# A helical minibinder against an arabinose-binding domain

The site posed a problem of mixed chemistry. Exposed aromatic and aliphatic side chains lay among acids, bases and amides, so a binder covering the greasy surface also had to accommodate polar groups that are costly to take out of water. The target was an alpha-L-arabinofuranosidase B arabinose-binding domain-containing protein from Nostocales, possibly a single domain of it.

Target sequence: MKFNLLKRFLSISTLGLSVCGIVLTSSSSVYAQYKSLYGQVQSFRSYNFPDRYIRHRNLLGYIEPINNELGRKDASFKIVRGLANSKCSSFESVNFPGHFLRHENFRLLLSRMINQQLFREDATFCIKGGLFGDDARWTFESLNFPGHYIRHKNFELWVERSDGSDLFAQDASFRIFNPLYR

Starting minibinder, 66 residues: MSSDDDKEDKKKFMKQLKKVRKFFEKIIEFLESLGDNPIIQFLIKLASAIYRDIMIAIVDEYKANQ

A model of the two together, with the target as the first chain:
Amino acid sequence: MKFNLLKRFLSISTLGLSVCGIVLTSSSSVYAQYKSLYGQVQSFRSYNFPDRYIRHRNLLGYIEPINNELGRKDASFKIVRGLANSKCSSFESVNFPGHFLRHENFRLLLSRMINQQLFREDATFCIKGGLFGDDARWTFESLNFPGHYIRHKNFELWVERSDGSDLFAQDASFRIFNPLYR
Amino acid sequence: MSSDDDKEDKKKFMKQLKKVRKFFEKIIEFLESLGDNPIIQFLIKLASAIYRDIMIAIVDEYKANQ
Repeated sequence: MKFNLLKRFLSISTLGLSVCGIVLTSSSSVYAQYKSLYGQVQSFRSYNFPDRYIRHRNLLGYIEPINNELGRKDASFKIVRGLANSKCSSFESVNFPGHFLRHENFRLLLSRMINQQLFREDATFCIKGGLFGDDARWTFESLNFPGHYIRHKNFELWVERSDGSDLFAQDASFRIFNPLYR
Repeated sequence: MSSDDDKEDKKKFMKQLKKVRKFFEKIIEFLESLGDNPIIQFLIKLASAIYRDIMIAIVDEYKANQ
């Protein structure tokens, strides 16, 4: 076995244990905060553009103002346990049953579920951060691209690596608990 | 440089990402066909990690050339 391959195996195992330890401590706290969301229909309001919500349109993800019944349906998602990790989340469209928010080539979009490992991973996001209250910030970290988050850019939704800036954090922050469709 | 050249560069970039994705879909489908045990699950995780690293490298190269 090549030395680099052995280091990758050891690094993956060590990182996994360390990340699981740290993530379990943080995830247990954050998971307890959002565990009640499973099974609920919710909408996701942008933190820094509070008149705009995550929605699909022509199967692509945007943040947009919502002004009609079609828009309310397009902006409403059932929160389910993550298709690739039950401690994370997937988001099923209310008006396109069997379709989930997922990334494809780093674009956020809505796709019909298919039983493929990479699809299930693309459609799984781990809810991070956020405090309950008026200014709670929730972020959606990609399962298969750690350090990448759902964020808006020119009102389009993308899954991108954080650069640590406050602007990125604002673009990647959303409010939950305001369903636009019942 | 014109907006047409920028559109063509983005199109090539997106096509490259799609090609890499399709390749790893087939590799992982093949691994899944061999069984569902801890060794196979580890190999699938490794393939997914390599897929991630390659995709990030393509994005980084594209951004460096903008």

All structures and binding outcomes here came from a predictive model, and none was measured. Each mutant of the binder was made from the running best and compared with it.

## Along both helices

Glu25Ile + Val59Tyr was predicted to boost binding and became the running best. On helix 2, Tyr59 kept valine's contact with target Phe106 and added a hydrogen bond to target Glu160, which a valine side chain cannot make. On helix 1, Ile25 only grazed target Gln116 and Leu118, as glutamate had. Binder Arg21 also gained a salt bridge to target Glu104. The tyrosine seemed the likelier contributor, though the pair could not establish that.

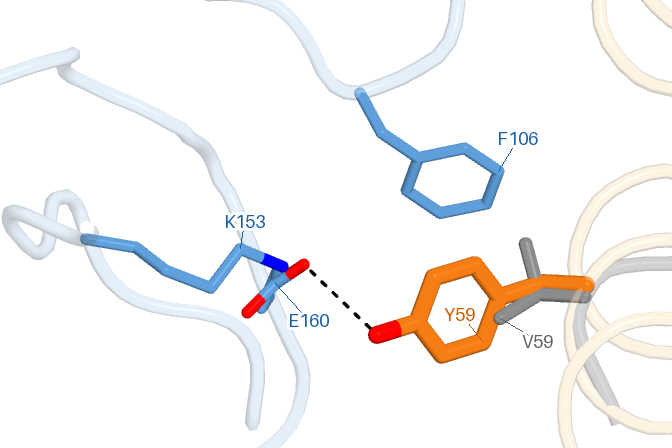
Val59Tyr near target Phe106, Lys153 and Glu160, with the old binder overlaid on the new pose, the old side chain gray, the new one orange and target residues blue. Dashes in these pictures mark polar contacts in a single prediction; a bond that most other predictions lack is treated as absent in the text.

Ile28Val + Tyr51Leu was a poorer predicted binder. Tyr51, on helix 2, had rested against target Leu118 and Phe145, whereas leucine only brushed Leu118. Val28, on helix 1, made firmer contact with that target leucine, but this may not have made up for the missing ring.

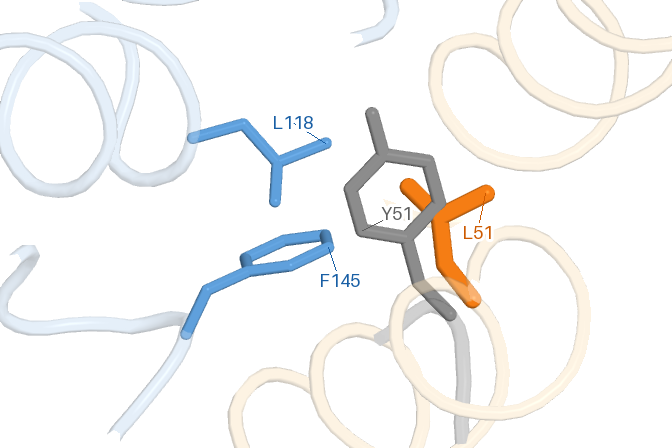
Tyr51Leu beside target Leu118 and Phe145.

Arg21Tyr + Ile54Asn was far less likely to bind, by the model, which could not place it reliably. Arg21 had formed salt bridges with target Glu104 and Asp122, while Ile54 had no lasting target contact. Losing the bridges could have mattered, as could putting asparagine, a poor helix former, into helix 2.

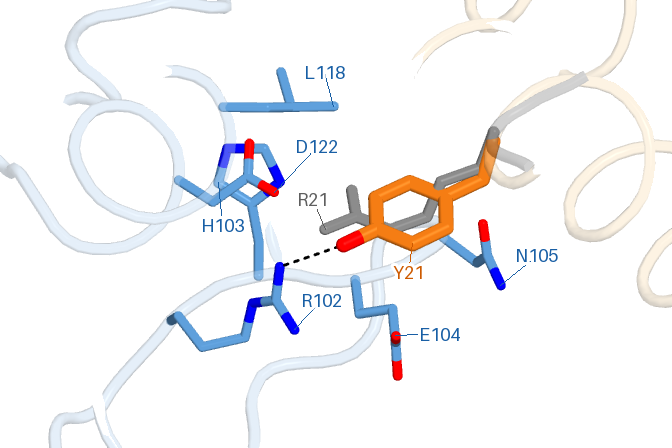
Arg21Tyr among target Arg102, Glu104, Leu118 and Asp122.

Arg52Lys was predicted to diminish binding. Lysine preserved this helix 2 position's charge and its contact with target Phe145, and also reached target Pro146. The losses lay elsewhere, including the salt bridge from binder Glu32 to target Arg120 and the hydrogen bond from binder Ser48 to target Glu121. Charge alone apparently did not replace arginine.

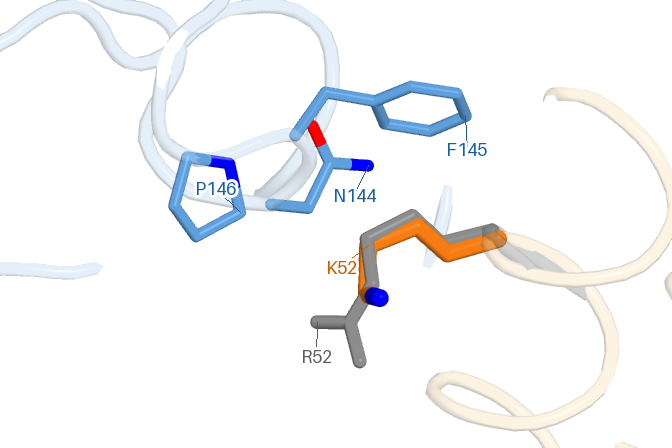
Arg52Lys beside target Asn144, Phe145 and Pro146.

## Around target Glu104 and Leu118

With Lys10Ser + Arg21Ala, predicted binding was weaker. Neither residue at position 10 held a steady target contact. Ala21 gave up arginine's salt bridges and its contact with target Leu118, merely skimming target Asn105, and the binder shifted. The small side chain probably left this part of the interface underfilled.

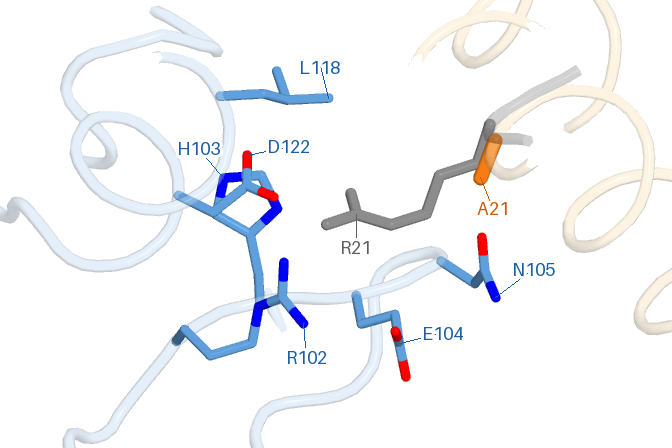
Arg21Ala among target Glu104, Asn105, Leu118 and Asp122.

Arg21Phe + Ser48Leu was predicted to be highly advantageous and became the running best. Phe21 lay against target Glu104 and Leu118 as arginine had, without the salt bridges but also without a positive charge beside target Arg102. On helix 2, Leu48 exchanged serine's hydrogen bond to target Glu121 for contact with target Gln117 and Leu118. Binder Ile25 now settled against Leu118 too. Enclosing that target leucine in nonpolar side chains plausibly outweighed the lost polar bonds, although neither mutation could be credited separately.

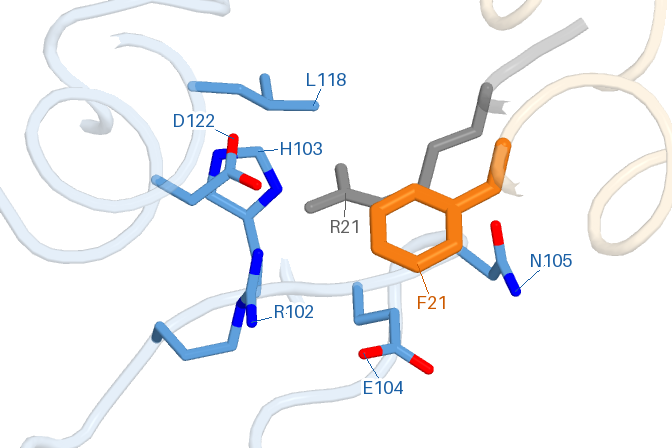
Arg21Phe among target Arg102, Glu104, Leu118 and Asp122.

Tyr51Phe + Glu61Arg was predicted to be severely damaging, and no dependable arrangement of the complex emerged. Tyr51 had spanned target Leu118 and Phe145, while Glu61, further along helix 2, had no regular target partner. This mutant alone could not distinguish the missing hydroxyl from the reversed charge.

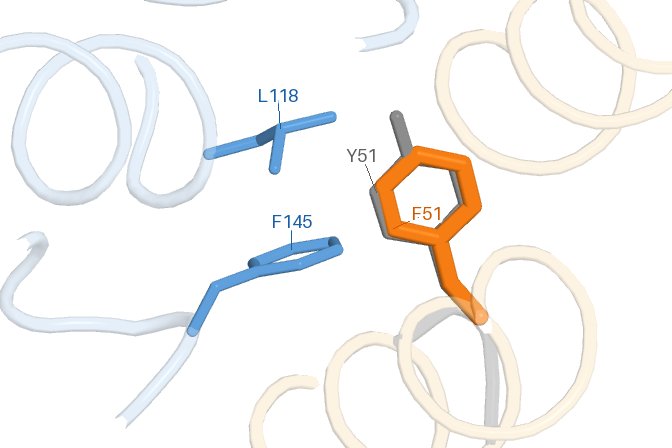
Tyr51Phe beside target Leu118 and Phe145, with the mutant overlaid on the earlier design's pose.

## The target segment from Glu104 to Phe106

Leu17Val made a much poorer predicted binder. Leucine had reached from helix 1 to target Asn105 and Phe106, but valine reached only Asn105. The shorter, beta-branched side chain probably left the aromatic ring less covered, and it may also have suited the helix less.

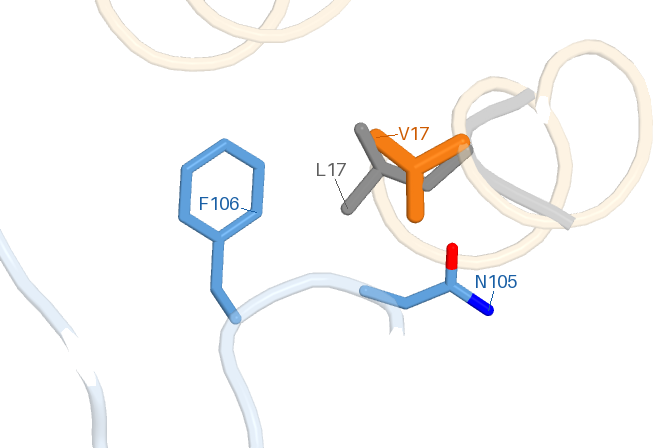
Leu17Val beside target Asn105 and Phe106.

Predicted binding was weaker with Phe21Trp. Tryptophan retained the contact with target Glu104 but lost the one with target Leu118. The larger ring apparently could not sit where phenylalanine had, suggesting that fit mattered more here than bulk.

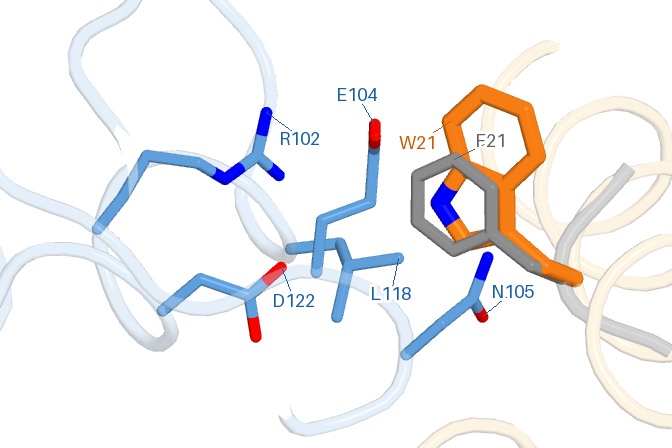
Phe21Trp among target Arg102, Glu104, Asn105, Leu118 and Asp122.

The reversion Tyr59Val was predicted to be damaging. Valine still met target Phe106, but both the hydrogen bond and the close contact with target Glu160 disappeared. This isolated position 59 and supported the inference that tyrosine helped by serving an aromatic and an acidic neighbor at once.

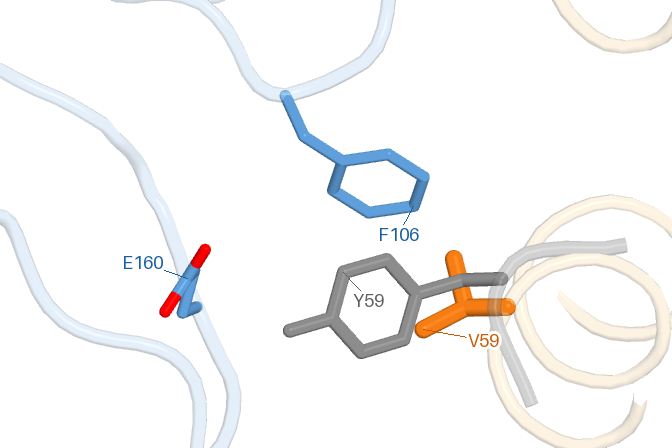
Tyr59Val beside target Phe106 and Glu160.

## Polar positions on the binder's helices

Glu29Gln was predicted to be tolerated, and the running best stayed as it was. Acid and amide alike made only glancing contact from helix 1 to target Gln116, so the charge seemed to contribute little.

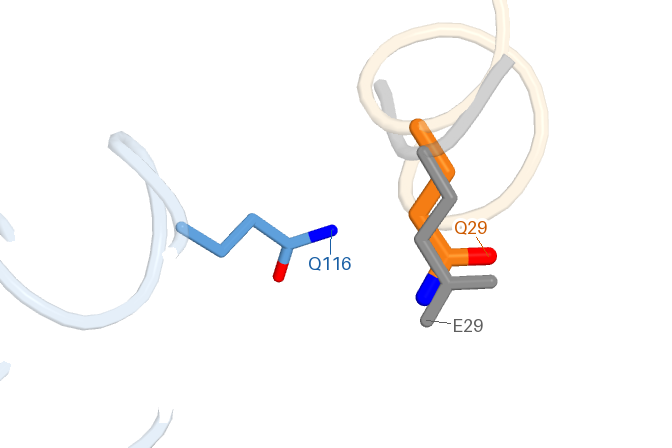
Glu29Gln beside target Gln116.

Glu61Arg alone left predicted binding about the same and was not kept. Neither side chain engaged the target consistently. By inference, the large loss with Tyr51Phe + Glu61Arg came mainly from removing the Tyr51 hydroxyl, although the contacts showed no hydrogen bond to explain it.

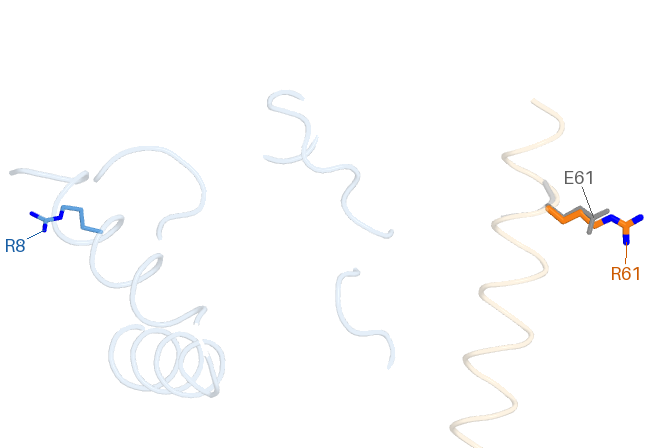
Glu61Arg with target Arg8.

Glu29Val was about as likely to bind as the running best, by the model, and was also set aside. Valine skimmed target Gln116 just as glutamate had, as might be expected at the rim of an interface.

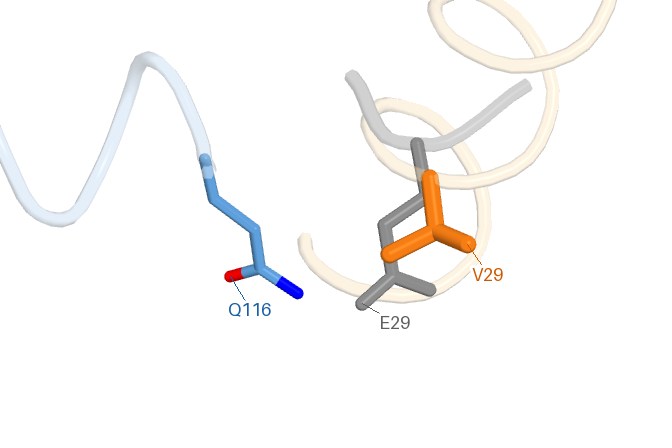
Glu29Val beside target Gln116.

Glu29Asn + Asp53Gln was predicted to diminish binding. Asn29 turned the glancing contact with target Gln116 into a hydrogen bond. On helix 2, however, Gln53 lost aspartate's contact with target Ile12, and binder Tyr59 lost its hold on target Glu160. The new bond apparently did not offset these losses, and either mutation could have been responsible.

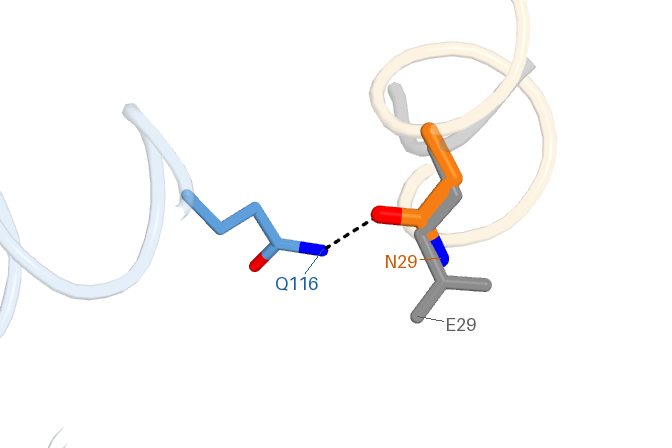
Glu29Asn beside target Gln116.

## Around target Phe145 and Trp158

Predicted binding was far weaker for Leu48Phe + Arg52Tyr, whose position on the target was left uncertain. Leu48 had fitted against target Gln117 and Leu118, and Arg52 against target Phe145. Rigid rings one helical turn apart may have crowded this face, or the loss of arginine may have been enough.

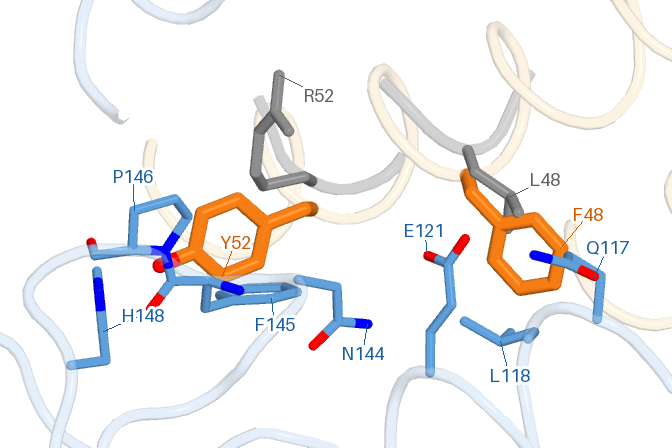
Leu48Phe + Arg52Tyr near target Gln117, Leu118, Phe145 and Pro146, with the mutant overlaid on the earlier design's pose.

Lys10Phe was a better predicted binder and became the running best. Lysine, early in helix 1, had at most brushed target Trp158, whereas phenylalanine rested against it. Contact between the rings probably extended the buried nonpolar surface.

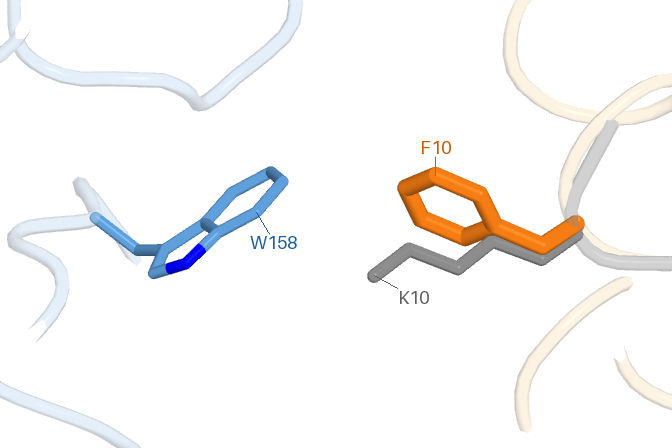
Lys10Phe beside target Trp158.

Arg52Leu was predicted to diminish binding greatly, and the model found no convincing placement. Arginine had lain against target Phe145, so a nonpolar replacement might have seemed reasonable. Taken with the lysine and tyrosine mutants, the result suggested a need for arginine's long reach and flat, charged guanidinium group, perhaps for a cation–pi interaction.

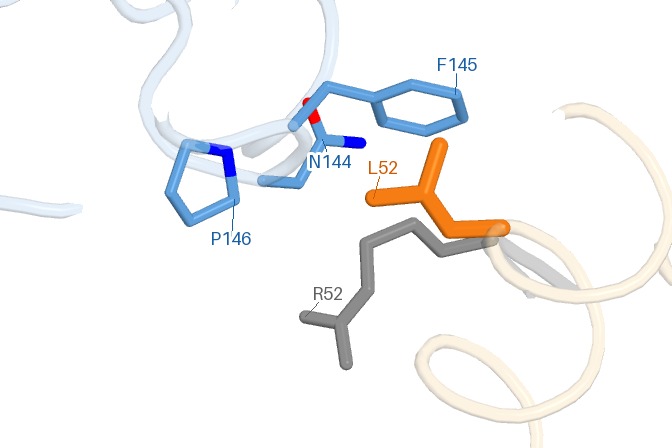
Arg52Leu near target Asn144, Phe145 and Pro146, with the mutant overlaid on the earlier design's pose.

## The whole interface

The overall best design carried Lys10Phe + Arg21Phe + Glu25Ile + Ser48Leu + Val59Tyr. It was a far better predicted binder than the start, and its interface was modelled with confidence.

Final sequence: MSSDDDKEDFKKFMKQLKKVFKFFIKIIEFLESLGDNPIIQFLIKLALAIYRDIMIAIYDEYKANQ

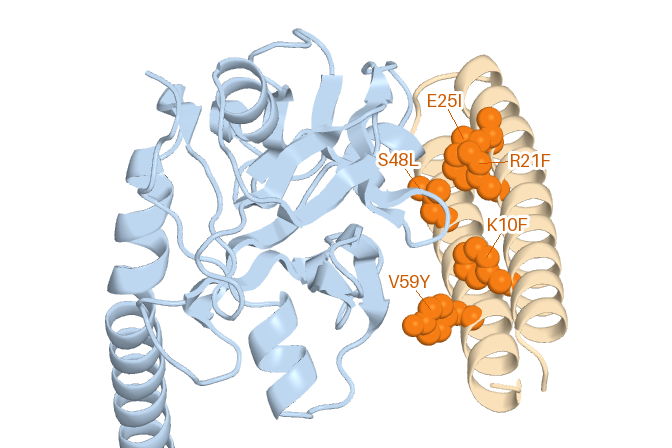
The final complex, with the target pale blue, the binder pale orange and side chains that differ from the start as orange spheres.

The predictions favored closely fitted cover for the target's exposed nonpolar side chains. Binder Phe21, Ile25, Leu48 and Tyr51 surrounded target Leu118. Binder Leu17, Met55 and Tyr59 covered target Phe106, and an aromatic ring at binder position 10 reached target Trp158. They also favored particular polar groups: tyrosine at binder position 59 to bond with target Glu160, and tyrosine at 51 with arginine at 52 beside target Phe145. Binder Glu32 bonded to the backbone of target Gln117, and binder Asp60 paired with target Arg161, but neither was varied. Binder positions 29 and 61 tolerated changes of charge.

The predictions argued against shortening binder Leu17, enlarging Phe21, or replacing Tyr51, Arg52 or Tyr59. Even conservative substitutions carried a predicted cost in this central group, so the preference appeared to be for side chains of a particular length and shape, beyond hydrophobicity alone.